Reading a nanobody interface one variant at a time

A glutamate lies among the helices of this site, a negative charge with leucines and phenylalanines for neighbours. It belongs to the target, a trigger factor C-terminal domain-containing protein from the Parcubacteria group, of which the sequence here may be a single domain. The binder is a nanobody of 112 residues. Every structure and every verdict on binding comes from computation, not measurement.

Target: MEDVIATYVAELLTKAGIDALPEEFKKDYLQKLRAEVEQRLGIMALGELDEDGLKKFEQIMRENETPDQKMLLEFFNKEIPDFEAKVKKTLAQFSEEFLSSAAKLMDLKKAE

Starting binder: EVQLVESGGGLVQAGGSLRLSCVASGILVVVSTLAWYRQPPGNERDWVATIGFLRIEYADSVKGRFTVSRDNAKNTLYLQMNSLEPEDTATYYCWDYNNDIWGQGTLVTVSS

Modelled complex:
């Protein structure tokens, strides 16, 4: 796995039943969901770092013009207690919100 | 309220360099998925580059010449444009992928 977030989002689209849409719409929607998931993970990760961790993060960002996903995830796993569990919790919350929204759209279509 | 303000455009000769800025408010640039687009005169907007929390992507036409970066302290997205060509002439926009908000644009004119 090179990109856990892309895999997660693709599986979520399948679970919501959205994969029947035309390929171009699926591509665009997958990118939008990926951006949302990445933002939530980023906010969680930065919020969990202490002052020393934030200094190290800023140094990594200054030294790397093109961030390496593996490097950043290894850094967060090292510096944030229980990082894997916090990632799972964040993704579970996003899944619940997303699937609830998808279910509401299905109800609107049934009402026609 | 999310706002994006581009600046740094101007007239430059072919082969020259220019650095564009996109100052953001209402979001944290470091965790956001942001993009640069450009609109040549009389044409549709073309994607240039995207930077997310964990990824950076470039259009083939600008790879090696353009570099996207962020300054967390200034909450600012940058586009460094080198080896400019006349076909790079366009109004350049930054775009907040997460909120679907566009800046007002900054004009770049590359003369031969």

Numbering runs sequentially along each chain, with no antibody scheme, and all edits are to the binder. Its three loops, CDR1, CDR2 and CDR3, all meet the target, and that glutamate, Glu38, faces CDR2.

Do L28D in CDR1 and N98D in CDR3 give the target a stronger partner than the starting design? No, the predicted partner is far weaker. The binder's Leu28 has no steady contact, but its Asn98 hydrogen-bonds to the backbone of target Ala35 and rests against Gln39. With both aspartates, no reliable bound arrangement emerges. Losing the asparagine's hydrogen-bond donor is a plausible cause, though this variant cannot separate the edits. The starting design stays.

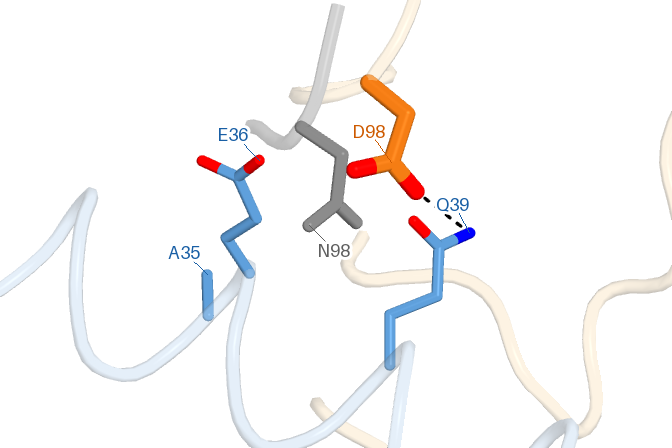
N98D near target Ala35, Glu36 and Gln39, with the old side chain gray, the new one orange and the target's residues blue. Each close-up shows one of several predicted models, with close polar atoms joined by dashes; only those that persist from model to model count as bonds in the text.

Are G52S and L54V, both in CDR2, harmful or helpful to the complex? Neither; the prediction is roughly neutral. Binder Gly52 only grazes target Glu38, whereas serine hydrogen-bonds to it. Binder Leu54 lies against target Gln69 and Leu72; the shorter valine gives up Leu72, meets Glu38 and forms a backbone hydrogen bond to Gln69. Gains and losses may cancel, and neither edit is kept.

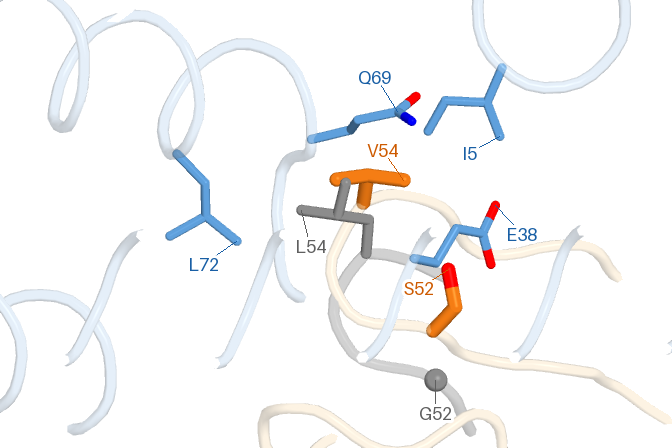
L54V and G52S with target Ile5, Glu38, Gln69 and Leu72.

Does L54F in CDR2 leave the binder binding better or worse? Better, by prediction. Phenylalanine keeps the leucine's contacts with target Gln69 and Leu72 and adds Ile5, Glu38, Leu41 and Leu73. The broad ring seems to fill a largely hydrophobic hollow that leucine only partly occupies. Nearby, binder Phe53 gains target Leu46 and Phe57, and binder Val31 gains a backbone hydrogen bond to Gln39. This variant becomes the best design so far.

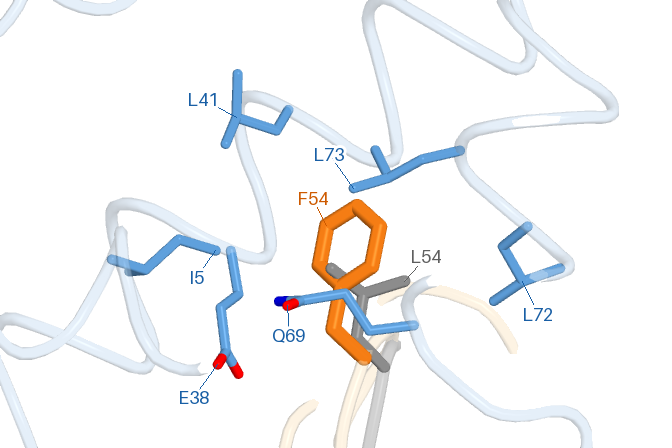
L54F among target Ile5, Glu38, Leu41, Gln69, Leu72 and Leu73.

Would F53I, next door in CDR2, compromise the hold on the target? Yes, the predicted hold is much looser. Binder Phe53 sits against target Gly42, Leu46, Phe57 and Phe76, while isoleucine merely brushes Glu38, Gly42, Phe57 and Leu72. Glycine leaves an open spot on a helix, and a flat ring can probably cover it while reaching both target phenylalanines. Hydrophobicity alone appears insufficient, so Phe53 stays.

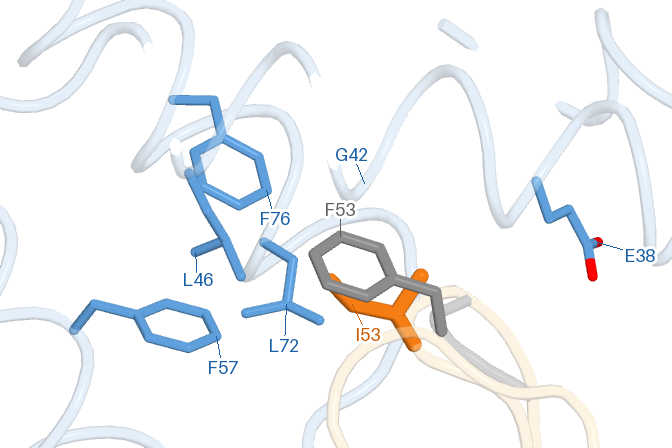
F53I with target Glu38, Gly42, Leu46, Phe57, Leu72 and Phe76.

Are F54W and R55Q in CDR2 a good idea or a bad one for binding? A bad one: computed affinity falls sharply. Tryptophan retains every contact of binder Phe54 and adds target Phe76. Binder Arg55 forms a salt bridge with target Glu38 and a hydrogen bond to Gln31, despite lying close to the like-charged Arg34. Glutamine hydrogen-bonds to Arg34 and Glu38 but has no charge to pair. The lost salt bridge is one suspect and crowding by the larger ring another. Both edits are dropped.

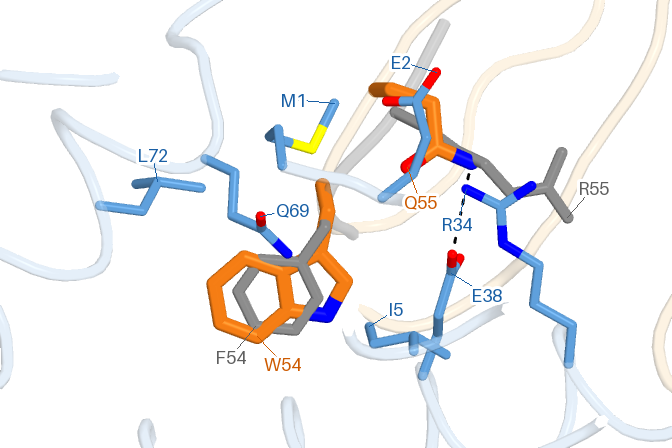
F54W and R55Q near target Ile5, Arg34, Glu38, Gln69 and Leu72.

Does V31A in CDR1 give the target a stronger partner than the best design so far? No, a much weaker one is predicted. Binder Val31 nestles against target Gln39, Gly42 and Ile43, with its backbone hydrogen-bonded to Gln39. Alanine hardly reaches Gln39 and Ile43, and the hydrogen bond disappears. Valine's two methyl groups may both cover this helix face and hold the loop in position for that bond. Val31 is retained.

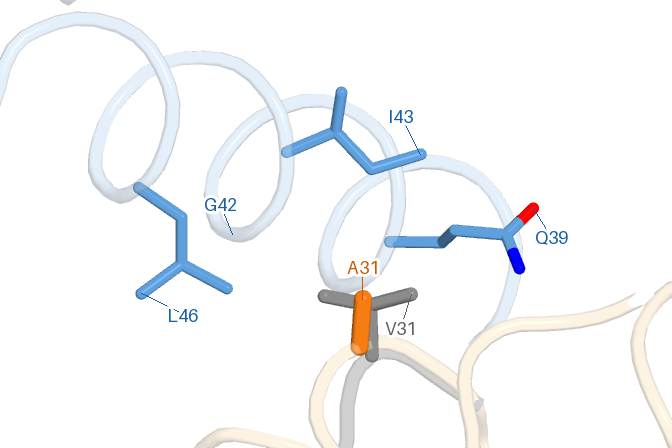
V31A facing target Gln39, Gly42, Ile43 and Leu46.

Are R55Q in CDR2 and N98Y in CDR3 harmful or helpful? Very harmful, in the prediction. The pair removes the binder's salt bridge to target Glu38 and replaces the small amide at the Ala35 backbone with a bulky ring. No dependable complex is modelled, so there are no new contacts to read. Disturbing two polar anchors at once could explain this, but the blame cannot be divided. Neither edit goes forward.

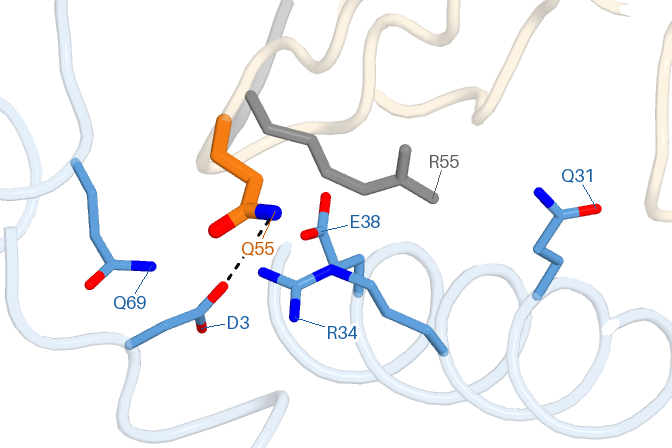
R55Q with target Gln31, Arg34, Glu38 and Gln69.

Do F53P and R55I in CDR2 leave binding better or worse? Far worse, as modelled. Proline touches only target Glu38, abandoning the patch of Gly42, Leu46, Phe57 and Phe76 that binder Phe53 covers. Isoleucine skims target Asp3, Arg34 and Glu38 and cannot make the arginine's salt bridge. The ring's loss fits the F53I result, although the lost charge and proline's rigid backbone may contribute. The variant is set aside.

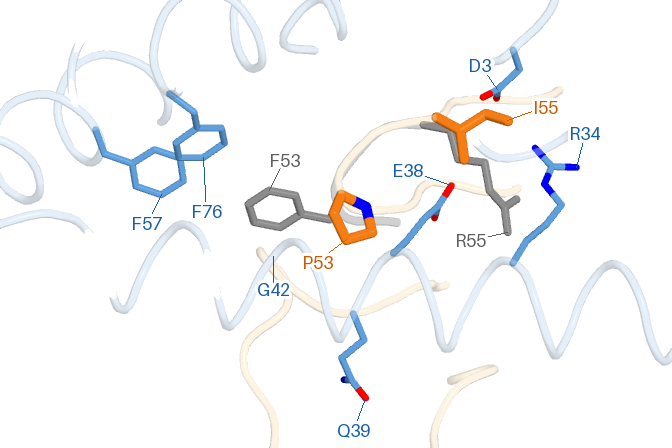
F53P and R55I near target Arg34, Glu38, Gly42, Phe57 and Phe76.

Would F54S and R55Q in CDR2 compromise the hold? Yes, it is expected to weaken greatly. Serine leaves the hollow filled by binder Phe54 and only grazes target Thr66, Pro67 and Gln69. Glutamine loses the Glu38 salt bridge and just brushes Thr66. Elsewhere, binder Val31 loses its hydrogen bond to Gln39, Thr33 loses Ala35 and Phe53 loses Gly42, suggesting that the whole binder shifts. The best design so far is unchanged.

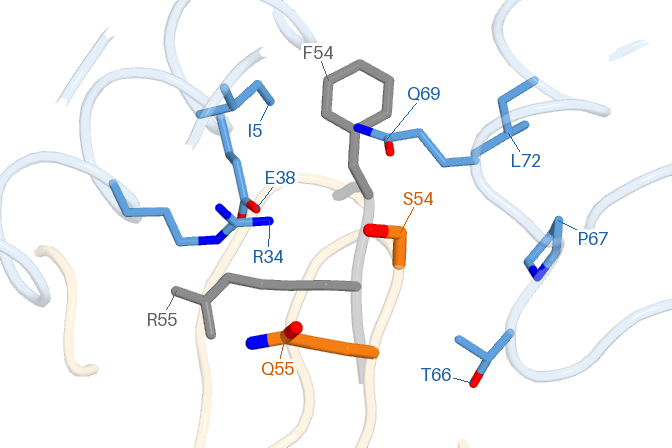
F54S and R55Q with target Ile5, Arg34, Glu38, Thr66, Gln69 and Leu72.

Is T33S in CDR1 a good idea or a bad one? Neither, really; predicted binding holds steady. Threonine and serine both rest on target Ala35, so the extra methyl group seems dispensable. The backbones of binder Phe53 and Phe54 gain hydrogen bonds to target Glu38, yet these bring no clear benefit. Thr33 remains.

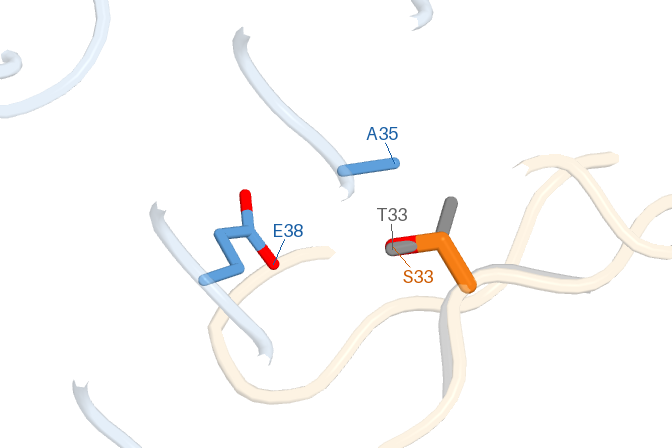
T33S beside target Ala35 and Glu38.

Do V30I in CDR1 and G52S in CDR2 give the target a stronger partner? Yes, a stronger one is predicted. Binder Val30 contacts target Leu46 and Phe57, while isoleucine contacts just Leu46. Serine again supplies a hydroxyl that hydrogen-bonds to target Glu38, which glycine cannot offer. That bond is an appealing explanation, but G52S was neutral alongside L54V, so neither edit earns the credit alone. Both enter the best design so far.

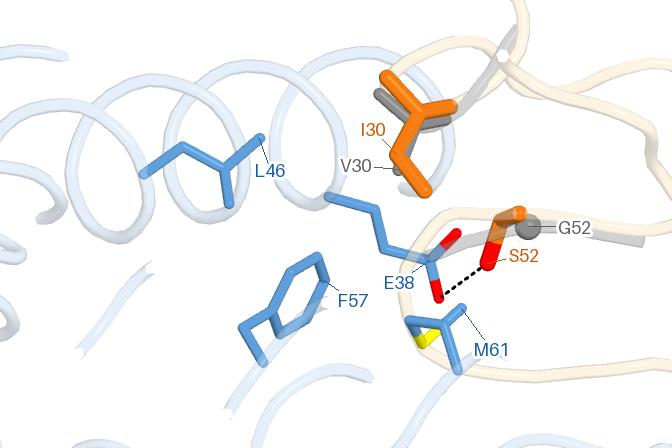
V30I and G52S with target Glu38, Leu46, Phe57 and Met61.

Are V31Y in CDR1 and R55L in CDR2 harmful or helpful? The prediction is that they do great harm. Before the edits, binder Val31 fits against target Gln39, Gly42 and Ile43, and Arg55 pairs with Glu38; afterwards, no credible docking is found. Tyrosine may be too large for the valine's place, and leucine has no charge to offer the glutamate. Either could be responsible, and both are discarded.

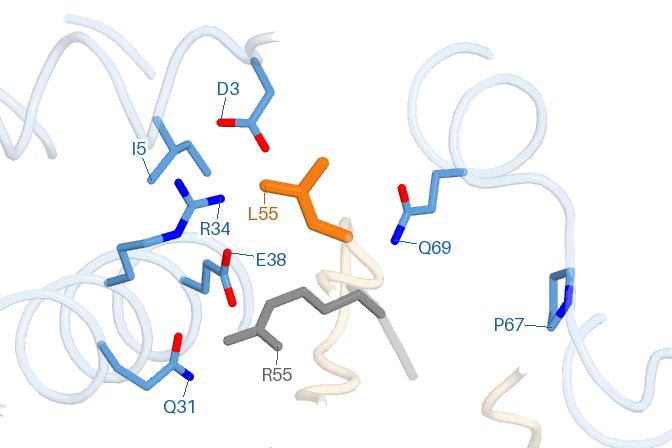
R55L near target Gln31, Arg34, Glu38 and Gln69.

Does L28I in CDR1 leave binding better or worse? Neither; computed binding looks about equal. At this position neither leucine nor isoleucine keeps steady contact with the target, which probably explains the indifference. Binder Ile30 picks up target Met61 while binder Ile56 lets go of Pro67. Leu28 stays.

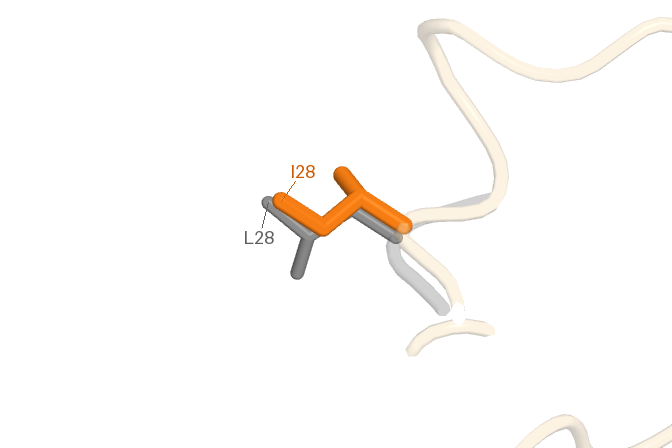
L28I, with no target residue close enough to be drawn.

Would F53V and F54L in CDR2 compromise the hold? Yes, severely, according to the prediction. Valine still meets target Gly42, Phe57 and Phe76 and adds Glu38, but loses Leu46. Leucine contacts only Ile5 and Leu73, where binder Phe54 reaches Ile5, Glu38, Leu41, Gln69 and Leu72 and shares a backbone-to-backbone hydrogen bond with Gln69. Binder Val31 also loses its hydrogen bond to Gln39. Smaller aliphatic groups apparently fill this surface less well, in line with the earlier single edits at both positions. The two rings are kept.

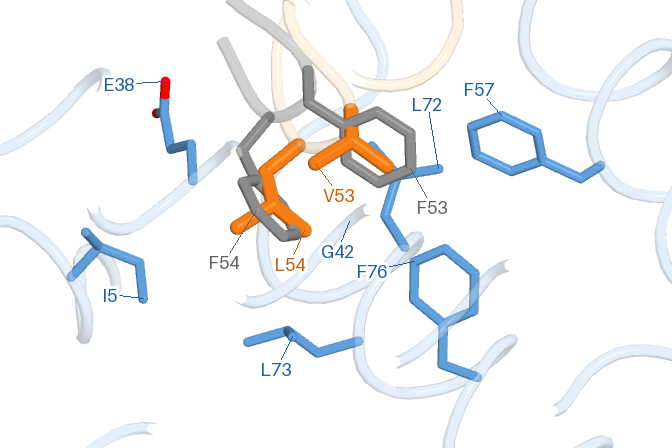
F53V and F54L among target Ile5, Gly42, Phe57, Leu72, Leu73 and Phe76.

Is N98D in CDR3, by itself, a good idea or a bad one? A bad one, with a steep drop in predicted binding. The asparagine's hydrogen bond to the target's Ala35 backbone and its contact with Gln39 give way to no trustworthy complex at all. Aspartate has nearly the same shape, but it cannot donate a hydrogen bond to a backbone carbonyl, and it brings negative charge near target Glu36. Those differences probably explain the loss, and this edit could account for the first variant's result too. Asn98 stays.

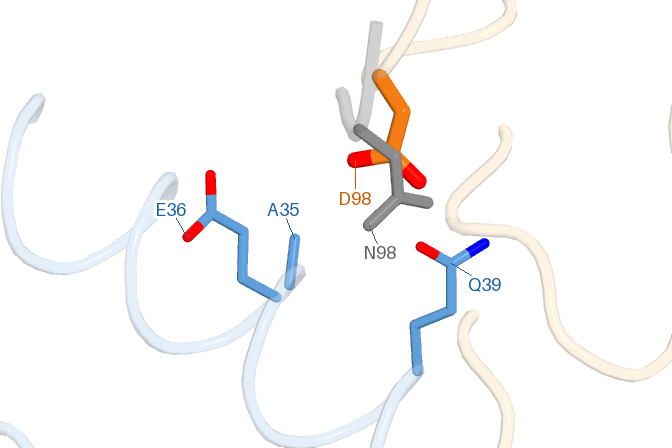
N98D beside target Ala35, Glu36 and Gln39.

Does S32T in CDR1 give the target a stronger partner? No, the modelled partner is an equivalent one. Serine and threonine each make only glancing contact with target Gln39, so the added methyl seems to find little to do. The edit is not adopted.

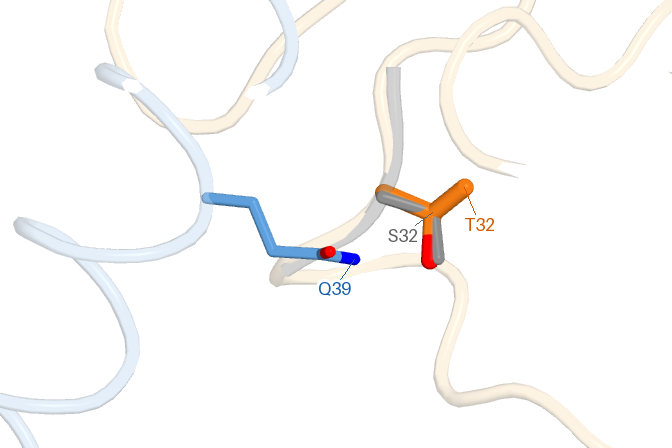
S32T next to target Gln39.

Are I56V in CDR2 and D100S in CDR3 harmful or helpful? Helpful, the prediction says. Binder Ile56 leans on Thr66 and Pro67 in a target loop, and valine keeps only Thr66. Asp100 and its serine replacement both scarcely reach target Lys32. The contacts do not explain the gain. Removing a negative charge might suit this acid-rich target, but neither edit is tested alone. Both are carried forward.

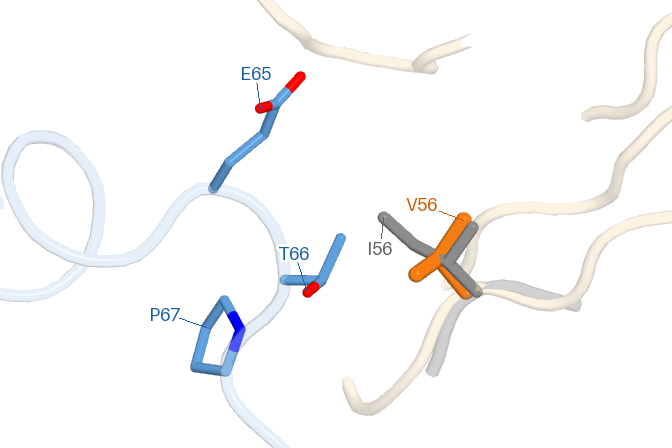
I56V near target Glu65, Thr66 and Pro67.

This last variant is the best overall. It carries V30I, G52S, L54F, I56V and D100S, has a confidently modelled interface and is predicted to bind far better than the starting design.

Final binder: EVQLVESGGGLVQAGGSLRLSCVASGILVIVSTLAWYRQPPGNERDWVATISFFRVEYADSVKGRFTVSRDNAKNTLYLQMNSLEPEDTATYYCWDYNNSIWGQGTLVTVSS

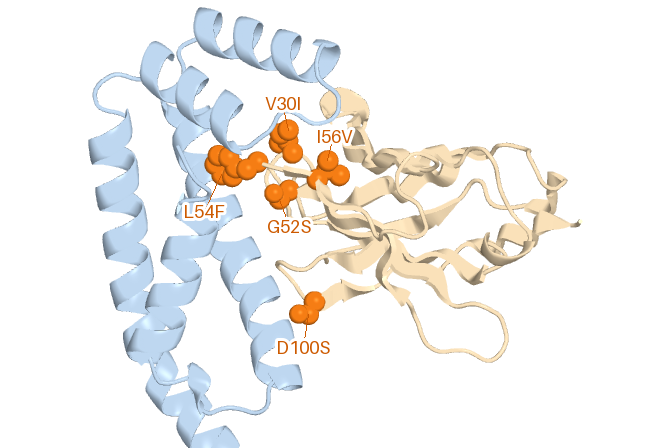
The whole final complex, with the target pale blue, the binder pale orange and the side chains that differ from the start as orange spheres.

The predictions favor two adjacent aromatic rings in the binder's CDR2: Phe53 over target Gly42, Leu46, Phe57 and Phe76, and Phe54 against Ile5, Glu38, Leu41 and Gln69. They also favor a compact branched side chain, Val31, on target Gln39 and Ile43, and a neutral amide, Asn98, at the Ala35 backbone. Single edits support all four choices.

Around target Glu38, the favored design offers a hydroxyl from Ser52 and a positive charge from Arg55. Every variant lacking that arginine fares far worse, though each carries a second edit. Ile30, Val56 and Ser100 likewise arrive only in pairs, so their individual worth is uncertain, while binder positions 28, 32 and 33 tolerate the conservative swaps tried. The predictions argue against shrinking either ring, trimming Val31 or putting an acid at position 98, and, less directly, against giving up the charge at position 55.